Design review of an antibody Fv against a Scytonema DUF433 protein

Target, a DUF433 domain-containing protein from an unclassified Scytonema: MKKIIKVTSQGISLDQFIIWAVAEKIGILNQPVDDPAFLGITYRSGASGMRVPVLQGTGLRVQTVVIANQQWGLSVPQIADEYNLSENQVHEALAFYVAHSQEIDRAIAAEQAFESHHV

Starting Fv, heavy chain (HC) and light chain (LC): VH: EVQLVQSGAEVKKPGDSLKISCKGSGYNFRRGWIGWVRQKPGKGLEWMGIILVGFDITRYSPSSLGQVSISVDKSISTAYLQWSSLKASDTAMYYCARIPAEPGEDSDPDAYDYWGQGTLVTVSS VL: QSVLTQPPSVSAAPGQKVTISCSGSNSNFGFNEVSWYQQLPETAPKLLIYENNYRPSGIPDRFSGSKSGTSATLGITGLQTGDEADYYCGTIHESSLRTVFGTGTKVTVL

Computed backbone of the complex, before any changes:
């Protein structure tokens, strides 16, 4: 929203009401939807009730593949063998991560924040 | 059918070494995780550690780190929990349990779906 | 050390409903998926619920799970004497592979 606010003569801004209604609607529409660039990735309901990206035809989350690759140090063939996936499925999950890294990184970090509060 | 079969009960003294086992069958043992959970008499479940079987990647609870060793022999589908020097406070029931790797159609269970029968370890002077 | 708090005990007559709460110590628990385990007397734990509300094959639908905010709940309807057991919630943190179990709840059938 670049600039839309103005004040009406009635003391209640029509633009302010519209901005409020649009902001509320944006919050409702802010649920993730399938990315047409990644036909093998879709969303399901996750732990928080938020939609999480998974490999289509499976329940395996994209973040699981990312953690295995980045934190456990497993290669694409190793992840494919571990989870009974094709290498193409693993490649697509990692490519989806590159395109959606903020979403995935926030989900991973949120899990870690719970653990760290009990030191 | 998936089974985890543990070694028999042990009666030991403080300072003894011990290695208990957990043999998996009915699934691809080289995939997924084996965790170890202890239950002291009259107490709840306490996670001790876990191993990613195919790659020998281990993690330990803070209380177990440096106190026990988790290992696997993939050739006989067997996981181990090992002490070099037992203490009386190690008296407990010890369970192994698996976390599967293969995803379902609608979900990927991130939970211990099959458990061994338990190994009772008694350490008394 | 992370702790999941459960009531120490609950009880009800046969046929009634019980609920068991599982509470994390902070709001980030809302980002962890919860599993539930039944431990019958002198037996190993058994998985009842995973991913907050999914039942493994062979678990009757009178066992249900839900999660909201910092709290998860196991519901048992149509309570039977065979349900008398200890019940544990648990979480597995993917990055650290760490598991946290709840304090446990003893269900008594009156």
């Amino acid at each position: 929203m670049k600039k839309i606010i103005k004040v009406t003569s009635q003391g209640i801004s029509l633009d302010q009401f519209i901005i409020w209604a649009v902001a509320e609607k944006i919050g409702i529409l802010n649920q993730p939807v399938d990315d047409p660039a990644f036909l093998g990735i879709t969303y399901r309901s996750g732990a928080s009730g938020m939609r999480v990206p998974v490999l289509q035809g499976t329940g395996l989350r994209v973040q699981t593949v990312v953690i295995a690759n980045q934190q456990w140090g497993l290669s694409v063939p190793q992840i494919a063998d571990e989870y009974n996936l094709s290498e193409n499925q693993v490649h697509e999950a990692l490519a989806f991560y590159v395109a959606h890294s903020q979403e995935i990184d926030r989900a991973i970090a949120a899990e870690q924040a719970f653990e760290s509060h009990h030191v | 059918e998936v089974q985890l079969v543990q070694s028999g009960a042990e009666v030991k003294k403080p300072g003894d070494s011990l290695k208990i086992s957990c043999k998996g069958s009915g699934y691809n043992f080289r995939r997924g995780w084996i965790g170890w959970v202890r239950q002291k008499p009259g107490k709840g479940l306490e996670w001790m550690g876990i191993i990613l079987v195919g790659f020998d990647i281990t993690r330990y609870s803070p209380s177990s780190l440096g106190q026990v060793s988790i290992s696997v022999d993939k050739s006989i589908s067997t996981a181990y929990l090992q002490w070099s020097s037992l203490k009386a406070s190690d008296t407990a029931m010890y369970y192994c349990a698996r976390i599967p790797a293969e995803p379902g159609e609608d979900s990927d269970p991130d939970a211990y779906d099959y458990w061994g029968q338990g190994t009772l370890v008694t350490v008394s002077s | 050390q992370s702790v999941l708090t459960q009531p120490p005990s609950v009880s009800a007559a046969p046929g009634q409903k019980v609920t068991i709460s599982c509470s994390g110590s902070n709001s980030n628990f809302g980002f962890n998926e919860v599993s539930w385990y039944q431990q019958l007397p002198e037996t190993a734990p058994k998985l009842l619920i995973y991913e907050n509300n999914y039942r493994p094959s062979g678990i009757p639908d009178r066992f249900s799970g839900s999660k909201s905010g910092t709290s998860a709940t196991l519901g048992i309807t149509g309570l039977q004497t065979g349900d008398e057991a200890d019940y544990y919630c648990g979480t597995i943190h993917e990055s650290s592979l760490r598991t946290v179990f709840g304090t446990g709840t003893k269900v008594t059938v009156l």

Numbering is sequential along each chain rather than by an antibody scheme, and binder residues carry an HC or LC label. In the starting model, the heavy chain covered a largely hydrophobic patch of target Trp72, Leu74 and Tyr83, edged by acidic Asp81 and Glu82, while CDR-H3 reached the target loop from Thr58 to Leu60. The light chain met target Arg44, Ala47 and Arg61 and the stretch from Ala110 to His118. All structures and outcomes here were computed, and none was confirmed by experiment. Each variant was built on the running best, initially the starting design, and compared with it.

As a result of HC Phe55→Leu, predicted affinity fell sharply. This CDR-H2 phenylalanine had rested against target Leu74, Gln78 and Glu82, and the variant could not be placed reliably on the target. Leucine is also hydrophobic, which suggested that the position needed the reach or flat face of a ring.

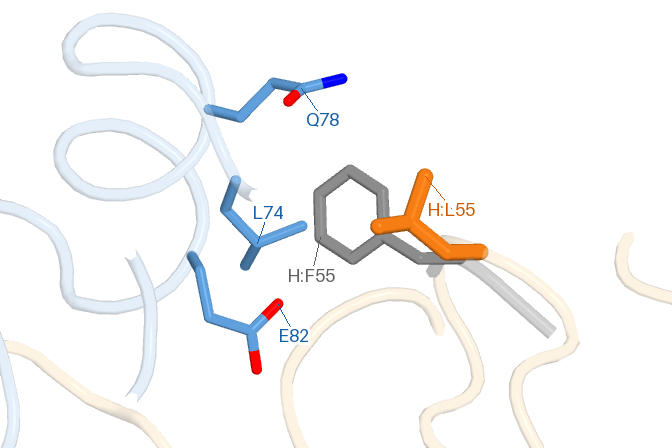
HC Phe55→Leu is overlaid near target Leu74, Gln78 and Glu82, with the old side chain gray, the new one orange and target residues blue. Throughout, dashed lines are the polar contacts of just the one model drawn; some don't hold up in repeat predictions, and the text doesn't count them.

In the variant with HC Arg30→Met, HC Phe55→Leu and LC Ser95→Ala, predicted recognition was far poorer than in the running best. HC Arg30 had only grazed target Glu82, and LC Ser95 had lain against target Gln112. No dependable binding mode emerged. The leucine had been damaging enough alone, so little could be learned about its companions.

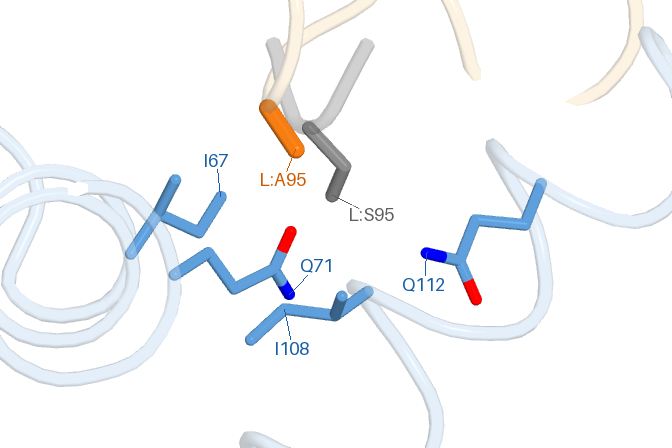
LC Ser95→Ala is overlaid near target Ile67, Gln71, Ile108 and Gln112.

The variant carrying HC Phe55→Thr, LC Leu97→Glu and LC Arg98→Leu was predicted to associate far less readily. In CDR-L3, LC Leu97 had contacted target Trp72, and LC Arg98 target Glu115. The new arrangement was uncertain, but losing the CDR-H2 ring, putting a carboxylate beside the tryptophan and removing a positive charge near the glutamate were all plausible costs.

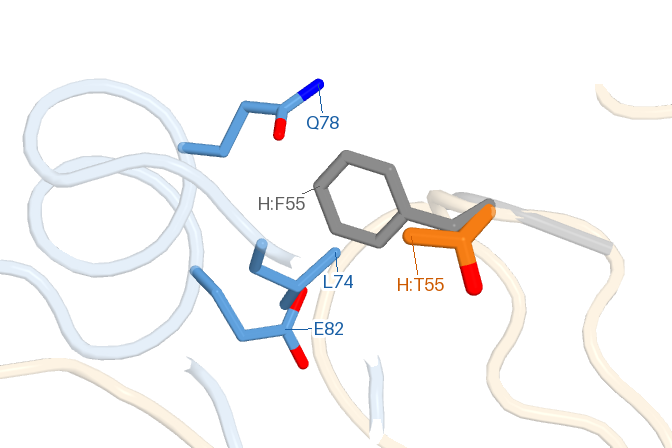
HC Phe55→Thr is overlaid beside target Leu74, Gln78 and Glu82.

Once HC Gly32→Arg, HC Asp108→Glu and LC Asn26→Asp were in the sequence, computed affinity was much lower. The backbone of HC Gly32 had hydrogen-bonded to target Glu82, HC Asp108 had touched target Leu60, and LC Asn26 had met target Phe114 and His117. Arginine may have crowded the glycine's close approach, though without a trustworthy model no substitution could be singled out.

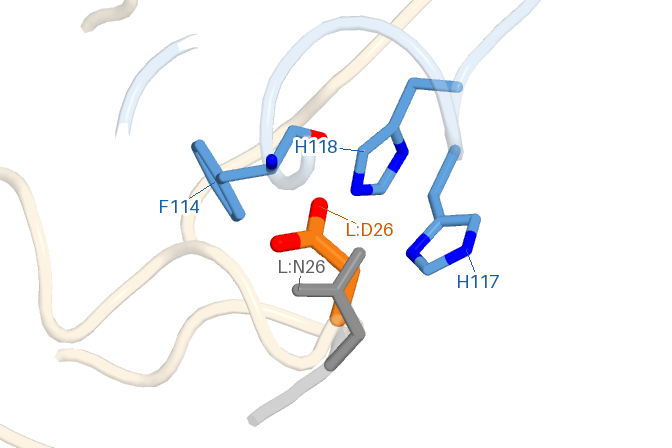
LC Asn26→Asp is overlaid near target Phe114, His117 and His118.

The HC Gly32→Ser, LC Phe29→Leu and LC Leu97→Phe variant was dropped, with far worse predicted binding. The original residues had engaged target Glu82, Phe114 and Trp72, respectively, and where their replacements sat remained unclear. Perhaps even serine disturbed the glycine's backbone hydrogen bond, but resizing either hydrophobic side chain could equally have spoiled the fit.

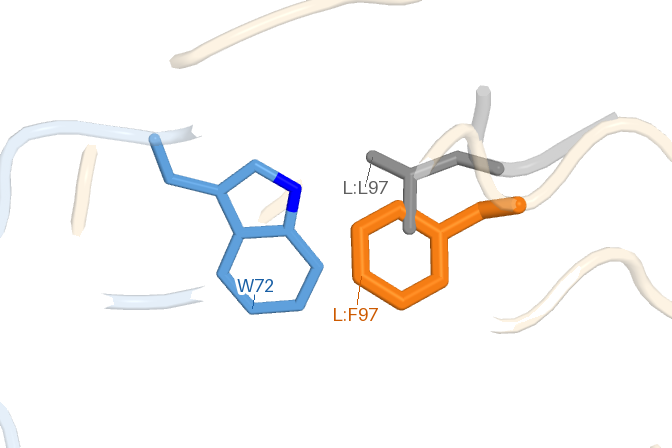
LC Leu97→Phe is overlaid beside target Trp72.

With LC Phe31→Trp, LC Asn32→Ser and LC Ser96→Lys, predicted affinity decreased. LC Phe31 had leaned on target Ala110 and LC Asn32 on target Phe114, while LC Ser96 had hydrogen-bonded to target Glu115. Lysine might in principle have paired with that glutamate, but the model was too uncertain to show this or to explain the loss.

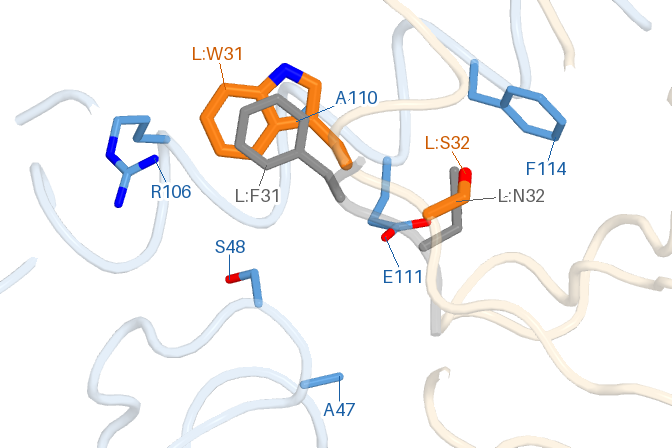
LC Phe31→Trp and LC Asn32→Ser appear with target Ala47, Ser48, Ala110, Glu111 and Phe114.

In the LC Ser95→Tyr variant, modelled recognition was much poorer than in the running best, still the starting design. The small CDR-L3 serine had sat against target Gln112. The variant found no convincing placement, and a likely reading was that a phenol ring did not fit between the neighbouring target helices.

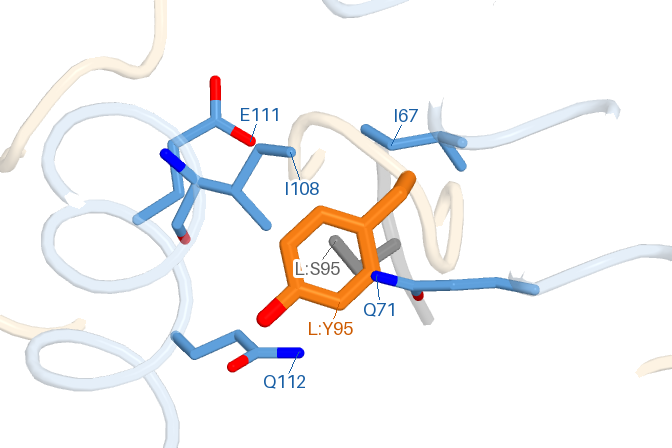
LC Ser95→Tyr is overlaid among target Ile67, Gln71, Ile108, Glu111 and Gln112.

The variant carrying HC Asp108→His, LC Gly30→Arg and LC Glu33→Phe was predicted to associate more readily and became the running best. LC Glu33 had contacted only target Ala47, whereas the phenylalanine spread across target Gly46, Ala47 and Arg61. LC Gly30 had brushed target Ser48, and the arginine added only faint contact with target Glu24 and Ala47, while neighbouring LC Phe31 gained contact with target Ser48. HC His108 did not keep the aspartate's hold on target Leu60 in this model. The backbone hydrogen bond from HC Gly104 to target Gly59 also lapsed, as did the contact of LC Ser95 with target Gln112. A ring suits the exposed backbone of small residues and the flat end of an arginine, so the phenylalanine was a plausible contributor, though it was never tested alone.

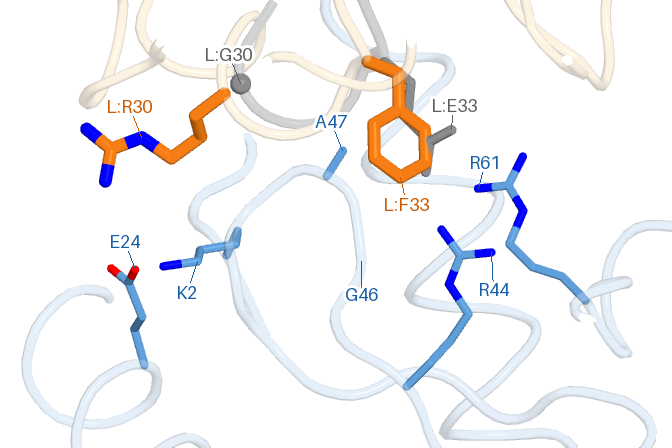
LC Glu33→Phe and LC Gly30→Arg appear with target Glu24, Arg44, Gly46, Ala47 and Arg61.

Once HC Phe55→Tyr, HC Gly104→Asn and LC Asn32→Arg were added, computed affinity was higher, and all were carried forward. HC Tyr55 kept a ring against target Leu74 and Gln78, giving up target Glu82 but hydrogen-bonding to the Gln78 backbone. LC Arg32 retained the hydrogen bond that the asparagine had by then made to the backbone of target Glu111, shifted its packing from target Phe114 to Glu111, and formed a salt bridge with target Glu115. HC position 104 had no stable contact before or after. Elsewhere, LC Lys67 bonded to the backbone of target Ala47, and light-chain contacts with target Phe114 and His118 fell away. The new polar pairings may have outweighed those losses, but the credit could not be divided.

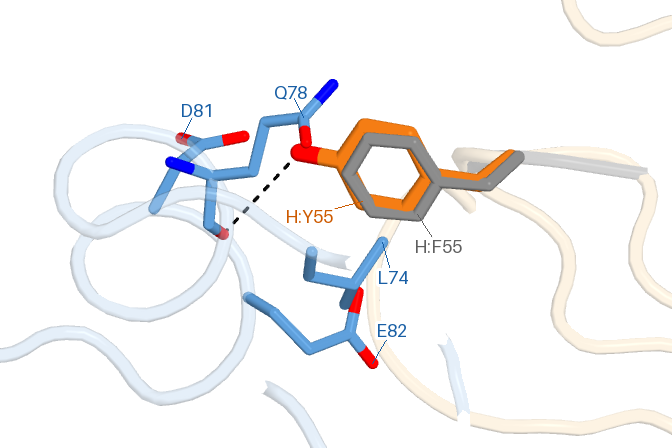
HC Phe55→Tyr is overlaid beside target Leu74, Gln78, Asp81 and Glu82.

The HC Pro109→Ala variant brought no clear gain or loss in predicted binding and was not kept. Neither residue at this CDR-H3 position engaged the target consistently. Nearby HC Glu102 lost its contact with target Asn84, apparently at little cost.

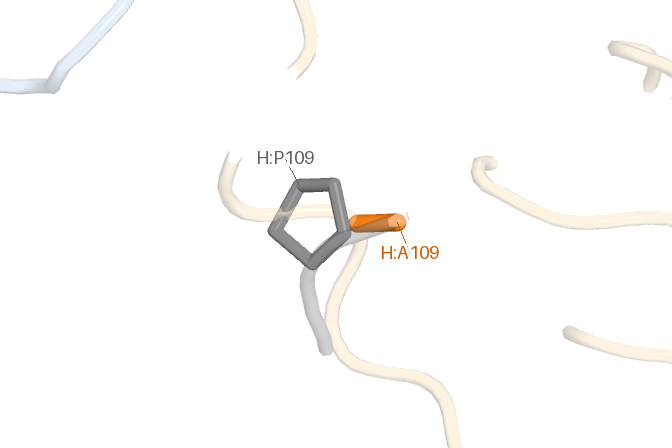
HC Pro109→Ala is shown with no target residue close enough to draw.

As a result of HC Gly54→Arg, predicted affinity decreased. The CDR-H2 glycine had made no lasting contact, whereas the arginine formed a salt bridge with target Asp81, and LC Arg98 gained another with target Glu115. These contacts did not explain the decline. Glycine may have allowed a loop shape that positioned HC Tyr55, and it was retained.

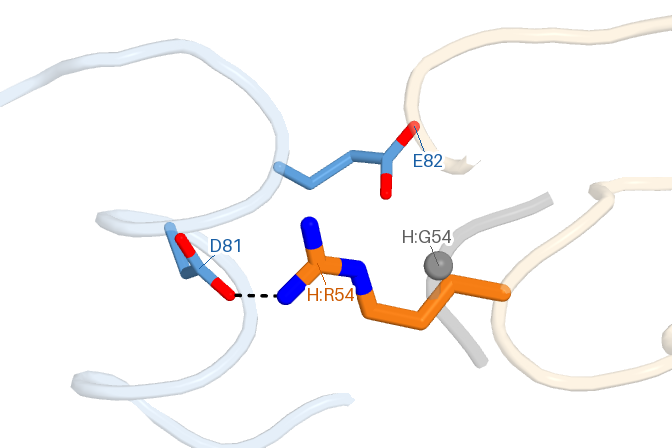
HC Gly54→Arg appears with target Asp81 and Glu82.

In the LC Tyr54→Lys variant, predicted recognition improved, making it the running best. The CDR-L2 tyrosine had no regular target partner, and the lysine sat near target Arg44, a pairing of like charges that should be unfavourable. Meanwhile, HC Pro103 settled against target Thr58 and Leu60, and HC Asn104 made a backbone-to-backbone hydrogen bond with target Gly59, although HC Glu102 left target Asn84. The benefit may therefore have been indirect, through better seating of CDR-H3.

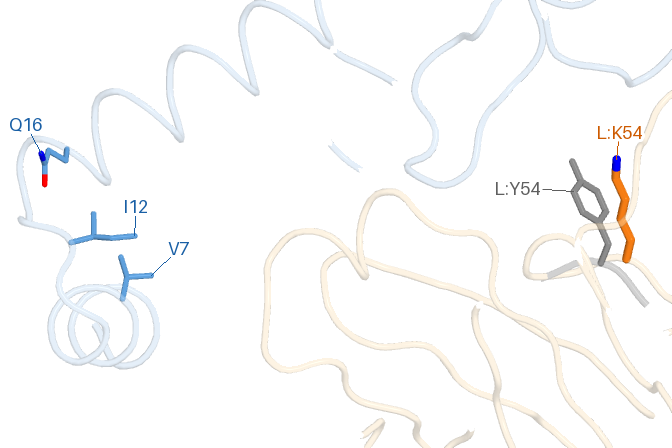
LC Tyr54→Lys appears with target Val7, Ile12 and Gln16.

The LC Ile92→Leu variant was predicted to associate more readily and replaced the running best. The CDR-L3 isoleucine had no persistent target contact, and the leucine only skimmed target Glu111, too little to account for the gain. Its different branching may have helped support the loop.

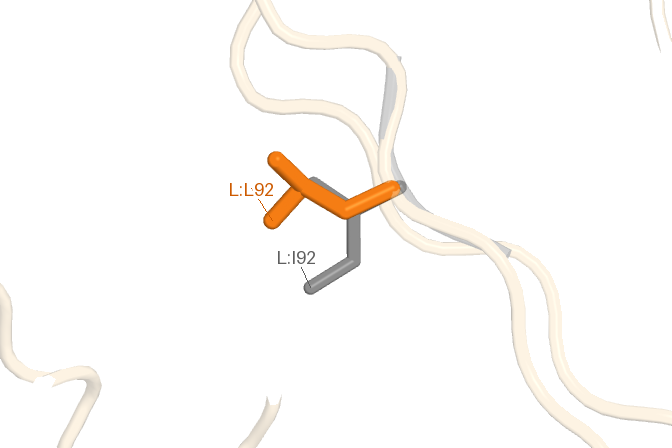
LC Ile92→Leu is shown with no target residue within drawing range.

Once HC Tyr55→Val, LC Arg32→Trp and LC Phe33→Tyr were in the sequence, computed affinity was far lower, and none was kept. The light-chain replacements preserved their predecessors' contacts, LC Trp32 with target Glu111 and LC Tyr33 with target Gly46, Ala47 and Arg61. HC Val55 touched target Leu74 and Glu82 but lost both the packing and the hydrogen bond at target Gln78. HC Arg31, HC Gly32 and HC Ala101 let go of target Glu82, while new heavy-chain hydrogen bonds formed to target Glu82 and Asn84. This fitted the need for a ring at HC position 55, although removing a positive charge beside target Glu111 could also have mattered.

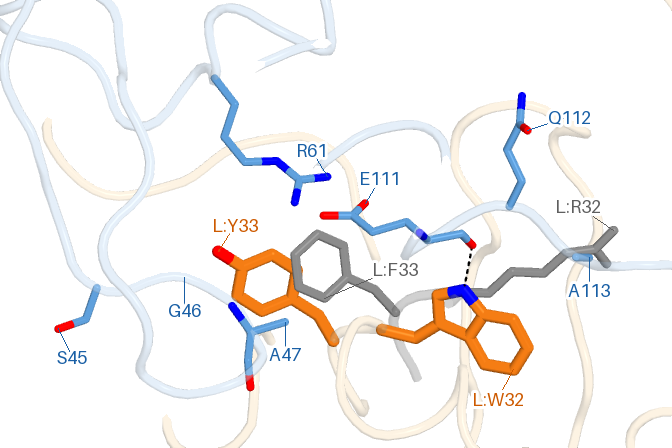
LC Phe33→Tyr and LC Arg32→Trp appear with target Gly46, Ala47, Arg61, Glu111 and Gln112.

The HC Leu52→Tyr, HC Arg59→Val and LC Leu97→Ala variant was dropped, with much weaker predicted binding. Both leucines had pressed against target Trp72, and HC Arg59 had lightly touched target Gln71 and Trp72. No reliable complex was obtained. Enlarging one leucine and shortening the other may have spoiled the fit around the tryptophan.

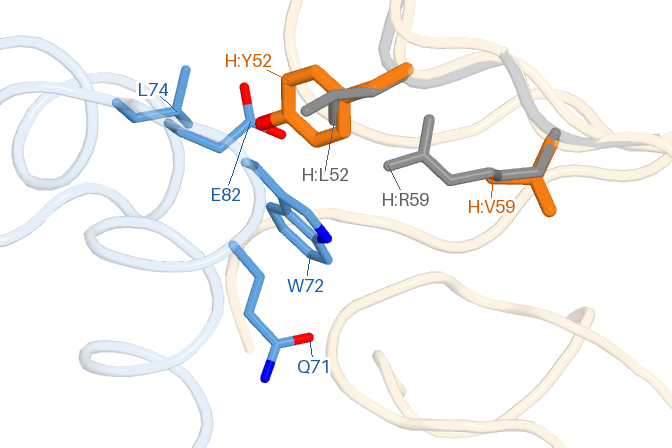
HC Leu52→Tyr and HC Arg59→Val are overlaid near target Gln71, Trp72, Leu74 and Glu82.

The best design overall was the LC Ile92→Leu variant, which also carried HC Phe55→Tyr, HC Gly104→Asn, HC Asp108→His, LC Gly30→Arg, LC Asn32→Arg, LC Glu33→Phe and LC Tyr54→Lys. It was predicted to bind far better than the starting design, and its interface was modelled with confidence.

Final Fv: VH: EVQLVQSGAEVKKPGDSLKISCKGSGYNFRRGWIGWVRQKPGKGLEWMGIILVGYDITRYSPSSLGQVSISVDKSISTAYLQWSSLKASDTAMYYCARIPAEPNEDSHPDAYDYWGQGTLVTVSS VL: QSVLTQPPSVSAAPGQKVTISCSGSNSNFRFRFVSWYQQLPETAPKLLIYENNKRPSGIPDRFSGSKSGTSATLGITGLQTGDEADYYCGTLHESSLRTVFGTGTKVTVL

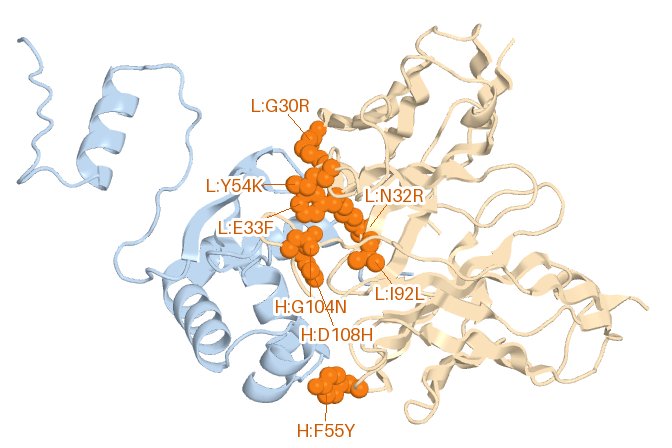
The whole final complex is shown with the target pale blue, the binder pale orange and the side chains that differ from the start as orange spheres.

On the heavy-chain side, the predictions favoured an aromatic residue at HC position 55 against target Leu74 and Gln78, where tyrosine also supplied a hydrogen bond. They favoured a hydrophobic surround for target Trp72, provided by HC Trp33, HC Leu52, HC Ile57 and, from the other chain, LC Leu97. The target's acidic edge took a positive HC Arg31 at Asp81 and the HC Gly32 backbone at Glu82. HC Pro103 and HC Asn104 held the target loop around Gly59, and in the final model HC His108 lay against target Leu60 and Tyr83.

On the light-chain side, the favoured design set the LC Phe33 ring over target Gly46, Ala47 and Arg61, with LC Phe31 and LC Arg32 against target Glu111; the arginine's salt bridge to target Glu115 did not persist. Acidic LC Glu51 and LC Glu94 paired with target Arg44 and Arg61, respectively, though neither was varied. LC Lys54 and LC Leu92 each helped, probably indirectly. The predictions argued most directly against giving up the ring at HC position 55, placing a bulky ring at LC position 95 and putting arginine at HC position 54. Replacing HC Gly32 or LC Leu97 also looked risky, but that evidence came only from combined substitutions.